Side-chain edits in a minibinder against a DUF3786 protein

The binder covered a mixed surface of helices, strands and loops on the DUF3786 domain-containing protein from Paeniclostridium sordellii. The helices presented lysines and tyrosines, the strands carried a tryptophan and an isoleucine alongside polar residues, and the loops added a methionine and an acidic stretch with a phenylalanine. All structures and binding outcomes described here came from computation, and none was measured in an experiment.

Target sequence: IRFLINGIYKNQTNIYLSYKETAGGYVYYSNFKSRTIKPFINRYKDNCDLLKKHMEKIKAEKLDMGDISYKVSFLNEVYVVFILWYGDEEFEAEGNILFDSNINSYFNAEDLAVIPDIILNNLK

Starting binder, 70 residues: MEERVIEELIKYGEYMMAKRAYYLYFEKGLSIDEVYEQAKAEAGPDDEGYLSAVRLFRRIVRRLRREEAQ

In the starting model, binder K11 and Y12 in helix 1 lay against target M65, and Y12 also reached target I83 and W85. Binder E14, in the following loop, paired with target K20. Binder helix 4 ran from target Y29 and K33, past W85, to F91. Each mutant was made from the current lead, meaning the best design up to that point, and was compared with it.

1. E14->D was inferior by the score to the starting design. The binder's loop glutamate had formed a salt bridge with target K20 and a hydrogen bond with target N96. With aspartate, the binder could not be placed reliably on the target. Aspartate keeps the charge but is one methylene shorter, so the problem may have been reach.

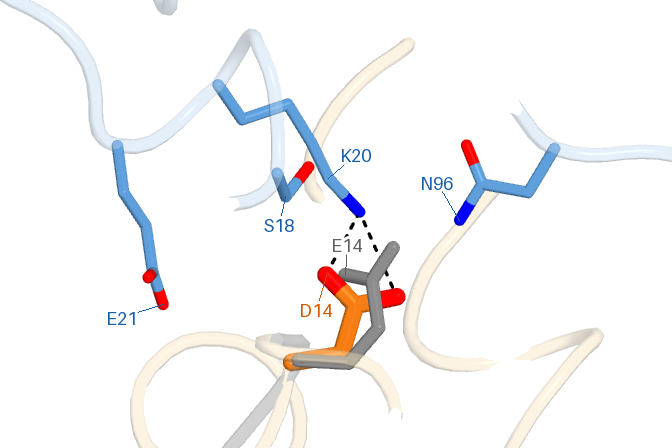
E14->D, with the old side chain in gray, the new one in orange, and target S18, K20, E21 and N96 in blue. These views use one predicted model apiece and draw its polar contacts as dashes; only those that persist from model to model count as bonds in the text.

2. S52->M was far superior by the score and became the current lead. Serine in helix 4 had hydrogen-bonded to target K20 and Y29, whereas methionine rested against the target strand residues E94 and N96. Hydrogen bonds also appeared from the backbone of binder G13 to target S18, and from binder R59 to the backbone of target Y86. The gain may have come from the longer side chain covering the strand, from a small resettling of the binder, or from both.

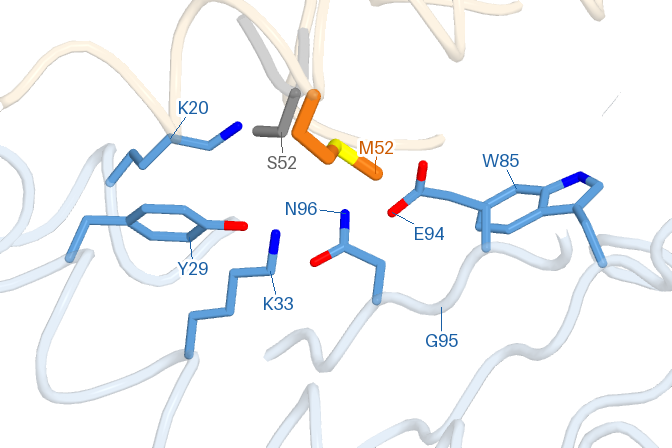
S52->M among target K20, Y29, W85, E94 and N96.

3. G49->A left the score essentially unchanged and was not kept. This helix 4 position retained its backbone hydrogen bond to target K20, and the new methyl group touched target K20, Y26 and Y29. Binder E14 also settled against K20. Alanine generally suits a helix better than glycine, but neither that nor the added contact brought a predicted benefit in this mutant.

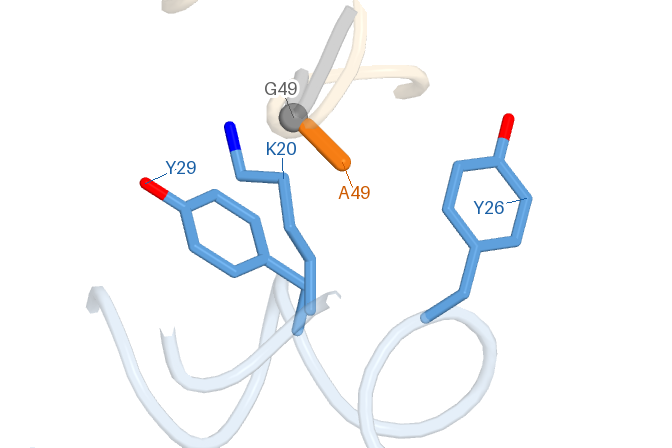
G49->A beside target K20, Y26 and Y29.

4. With R65->E, the mutant scored level with the current lead, which stayed in place. Neither arginine nor glutamate made lasting contact with the target from this position late in helix 4, which probably explains why a full charge reversal was tolerated.

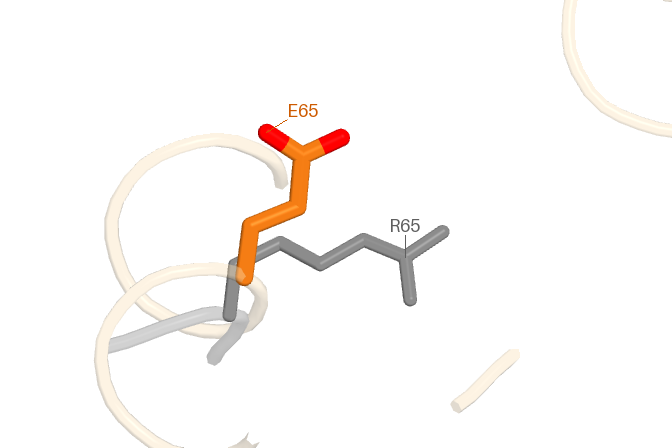
R65->E, with no target residue near enough to be drawn.

5. R66->M made no appreciable difference to the score, and arginine was retained. The edit removed a salt bridge between helix 4 and target E90, and methionine found no steady partner. Salt bridges at the rim of an interface compete with water and often contribute little, as may have been the case here.

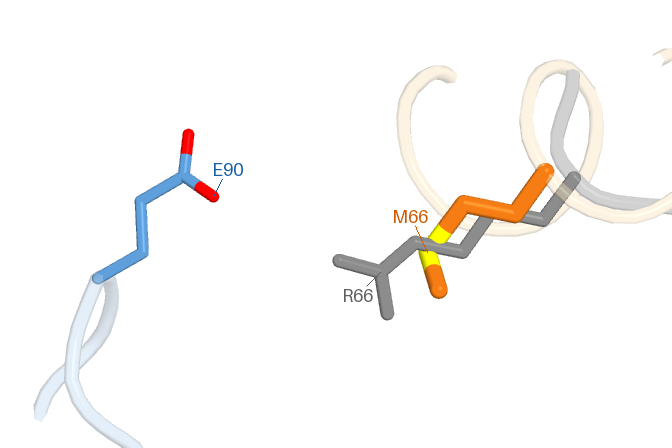
R66->M near target E90.

6. K11->L proved far inferior by the score. Both lysine and leucine lay against target M65 from helix 1, so the contacts did not explain the drop. One possibility is that lysine's positive charge suited the neighbouring target D64. A more hydrophobic side chain was no guarantee of improvement, even opposite a methionine.

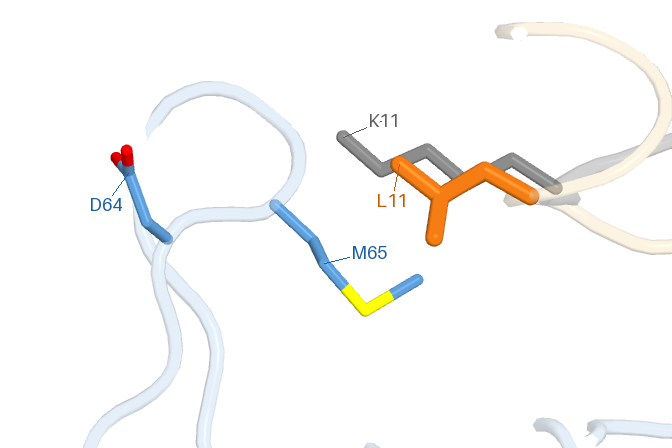
K11->L alongside target D64 and M65.

7. E14->F + E48->R gave a mutant far inferior by the score, and no dependable bound arrangement emerged. Binder E14 had engaged target K20 and N96, while binder E48 in helix 4 had leaned on target Y29 and formed a salt bridge with K33. Each edit took an acidic partner from a target lysine, and arginine could have added repulsion. Because the edits came together, the loss could not be assigned to either.

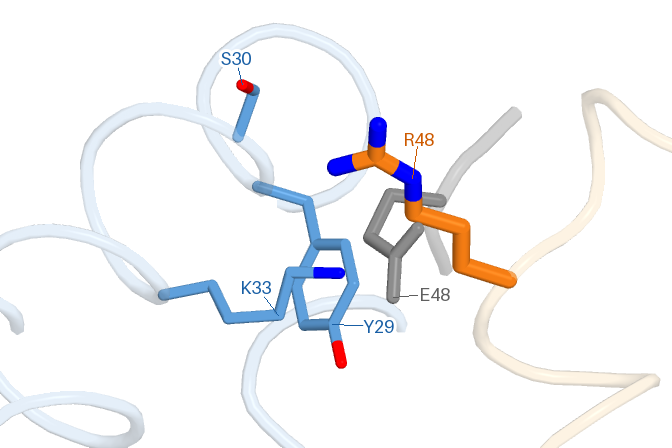
E48->R with target Y29, S30 and K33.

8. E14->D, now made in the lead carrying M52, was far inferior by the score. Glutamate had again been bonded to target K20 and N96, and aspartate again left the binder's placement uncertain. A loss in two backgrounds strengthened the inference that this position needed glutamate's length, with negative charge alone being insufficient.

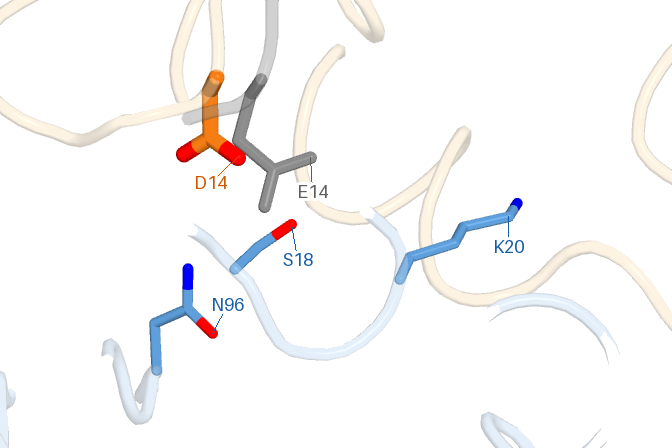
E14->D next to target S18, K20 and N96.

9. A53->E came out inferior by the score. Alanine in helix 4 had only grazed target K20. Glutamate pressed against that lysine and formed a salt bridge, but also came close to the like-charged target E21. Binder Y15 and M16 gained contact with target E21 and Y26, respectively, while binder M17 left Y26 and binder G49 lost its backbone hydrogen bond to K20. Repulsion and rearrangement plausibly outweighed the new ion pair.

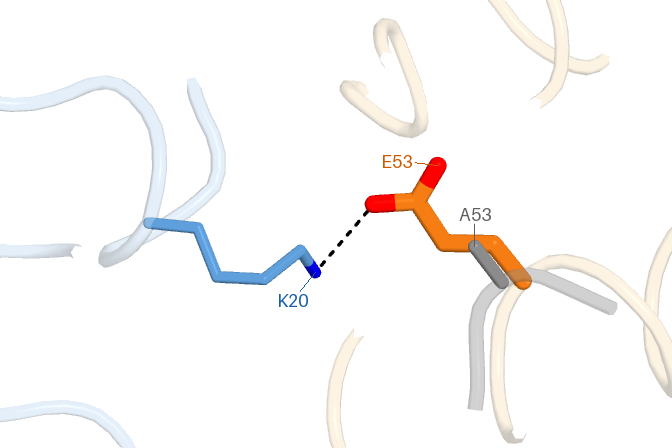
A53->E beside target K20.

10. M52->Y was on a par with the current lead by the score and was not adopted. Tyrosine covered target E94 and N96 as methionine had, and added a hydrogen bond to N96. Binder K11 gained one to the backbone of target D64. Meanwhile, hydrogen bonds from binder G13, E14 and R59 to target S18, N96 and Y86, respectively, disappeared. The site had room for a ring, but the gains and losses seemed to cancel.

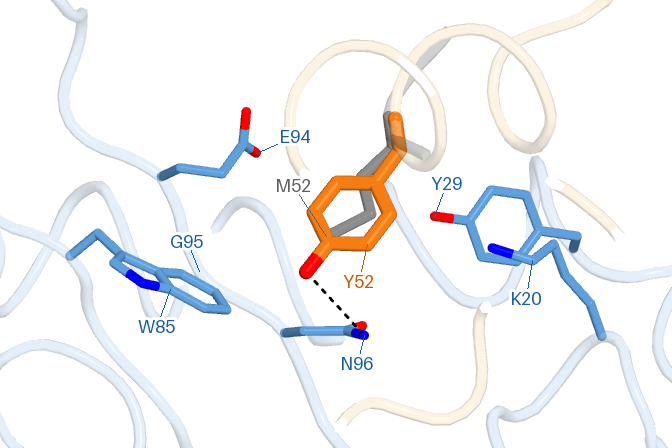
M52->Y among target K20, Y29, W85, E94 and N96.

11. G49->Q yielded a design inferior by the score. Glutamine kept the backbone hydrogen bond to target K20, lay against target K20, Y26 and Y29, and hydrogen-bonded to the backbone of Y26. These added contacts did not account for a loss. Since alanine had been tolerated, the cost may have lain in confining a long polar side chain and stripping water from it.

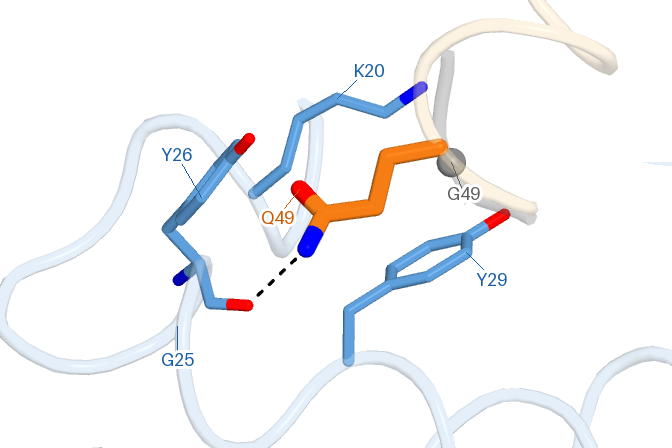
G49->Q with target K20, G25, Y26 and Y29.

12. For G49->A + Y50->F, the score was about the same as the current lead's, and neither edit was carried forward. Alanine again met target K20, Y26 and Y29, and binder E14 again settled against K20. Binder position 50 in helix 4 had no persistent target contact with either ring. Given the similar result for mutant 3, its hydroxyl appeared dispensable.

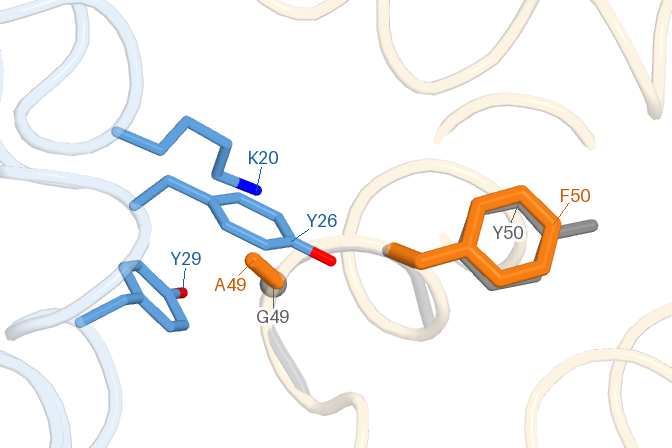
G49->A + Y50->F shown with target K20, Y26 and Y29.

13. R59->V was inferior by the score, and by a wide margin. From helix 4, arginine had stretched along target W85 and F91 and hydrogen-bonded to the backbones of target Y86 and E92. The valine mutant gave no trustworthy model of the complex. Valine is short, has no side-chain hydrogen-bond donor and is a poorer helix former, and any of these could have contributed.

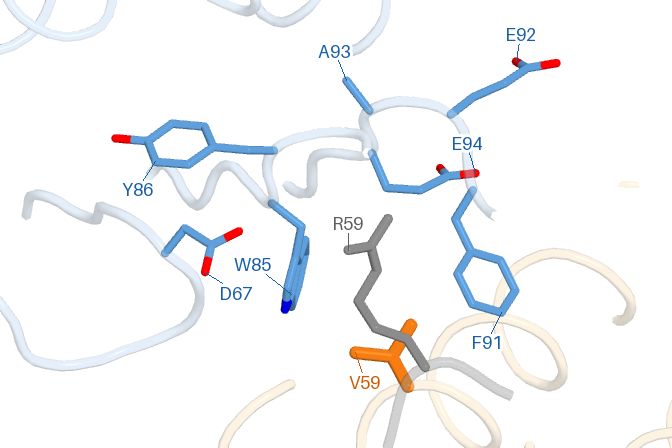
R59->V amid target W85, Y86, F91, E92 and E94.

14. R20->Y + M52->S was superior by the score, and both edits passed into the current lead. Binder position 20 in helix 2 made no steady target contact before or after. The restored serine gave up methionine's hold on target E94 and N96 and only brushed Y29 and E94. Binder Y15 gained a hydrogen bond to the backbone of target Y16 and contact with target L17. Binder E14 lost its hydrogen bond to target N96 and approached the like-charged E21, while binder M17 left target Y26. Because position 52 had reverted, this mutant differed from the start only by R20->Y, which therefore accounted for its advantage over the start. The effect was presumably indirect, perhaps through the seating of helix 2. Whether the return to serine itself helped was not tested separately.

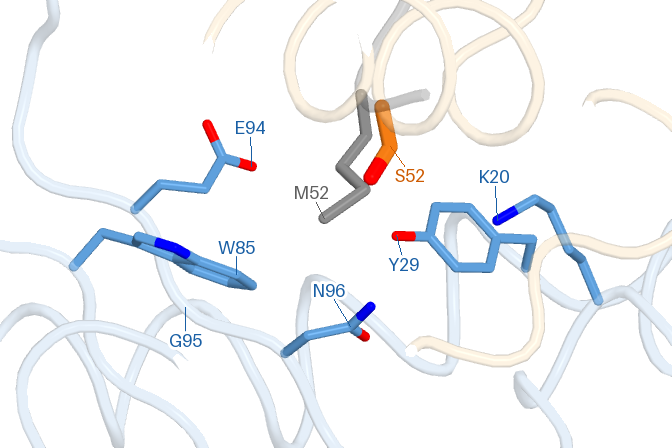
M52->S among target K20, Y29, W85, E94 and N96.

15. G49->A, made in the lead carrying Y20 and S52, was superior by the score and was carried forward. Glycine had only skimmed target K20 and Y29 in this background. Alanine restored the backbone hydrogen bond to K20 and fitted against K20, Y26 and Y29. Binder E14 and M16 also closed onto target K20, and binder E48 onto target K33. Alanine's own contacts matched those in mutants 3 and 12, where the score had not moved, so it may have helped here because the glycine it replaced was more loosely seated.

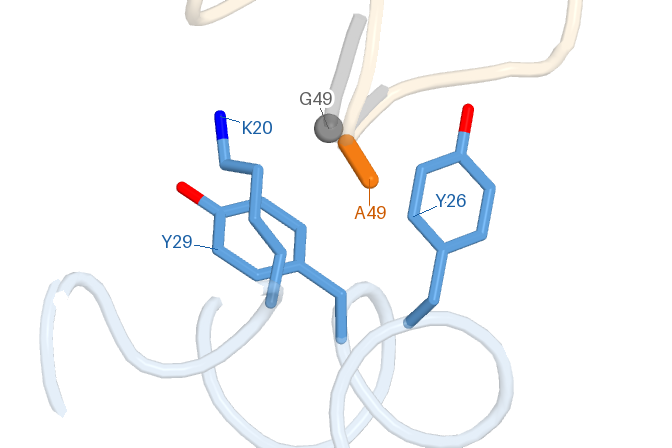
G49->A next to target K20, Y26 and Y29.

16. Y15->F was far inferior to the current lead by the score. The helix 2 tyrosine had hydrogen-bonded to the backbone of target Y16, rested on target L17 and E21, and bonded to E21 through its own backbone. Phenylalanine held no stable contact. The backbone hydrogen bond between binder G13 and target S18 also vanished, as did contact between binder M16 and target K20. Binder M17 and R59 regained target Y26 and Y86, and binder E14 moved away from target E21, without making up the loss. The hydroxyl probably anchored this whole stretch of the binder.

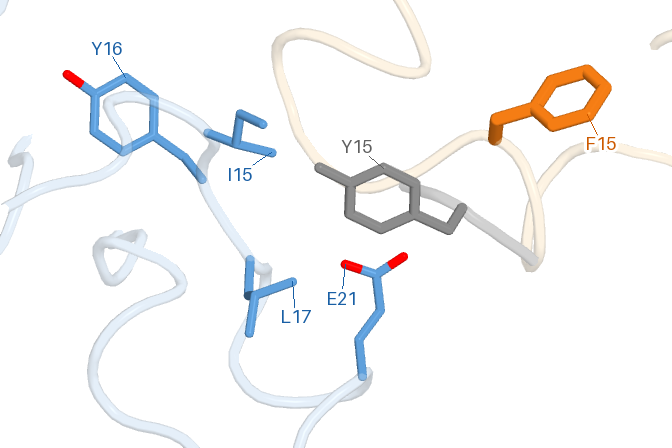
Y15->F with target I15, Y16, L17 and E21.

The best design overall was mutant 15, which was far superior to the start by the score and had a confidently predicted interface. Its net edits were R20->Y + G49->A, since S52->M had been adopted and later reversed.

Final binder: MEERVIEELIKYGEYMMAKYAYYLYFEKGLSIDEVYEQAKAEAGPDDEAYLSAVRLFRRIVRRLRREEAQ

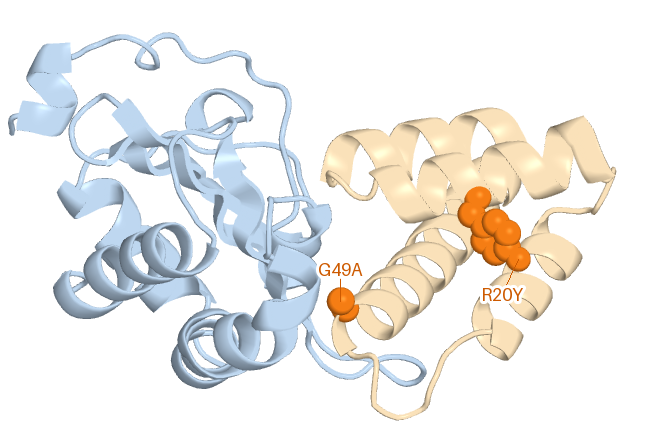
The whole final complex, with the target in pale blue, the binder in pale orange, and the side chains that differ from the start as orange spheres.

The predictions favored a binder that surrounded target K20 with side chains of the right size. Binder position 14 called for glutamate to form the salt bridge, and position 15 for a tyrosine able to bond to the target backbone. Position 49 suited a small residue against target Y26 and Y29, with alanine preferred in the final background. Position 52 accommodated serine, methionine or tyrosine, depending on context, and tyrosine was favored over arginine at binder position 20 despite having no steady target contact.

Elsewhere, the predictions favored lysine at binder position 11, beside target M65, and arginine at 59, spanning target W85 and F91. Binder Y12 and L56 also covered W85, and binder E48, R55 and R62 paired with target K33, E94 and the acidic loop, respectively, although none of these was edited alone. Binder positions 50, 65 and 66 tolerated the replacements tried. For predicted binding, the things to avoid were shortening binder E14, replacing E14 and E48 together with non-acidic residues, removing the hydroxyl of Y15, exchanging K11 or R59 for a branched hydrophobic residue, putting a long polar side chain at 49, and placing an acid at 53, close to target E21.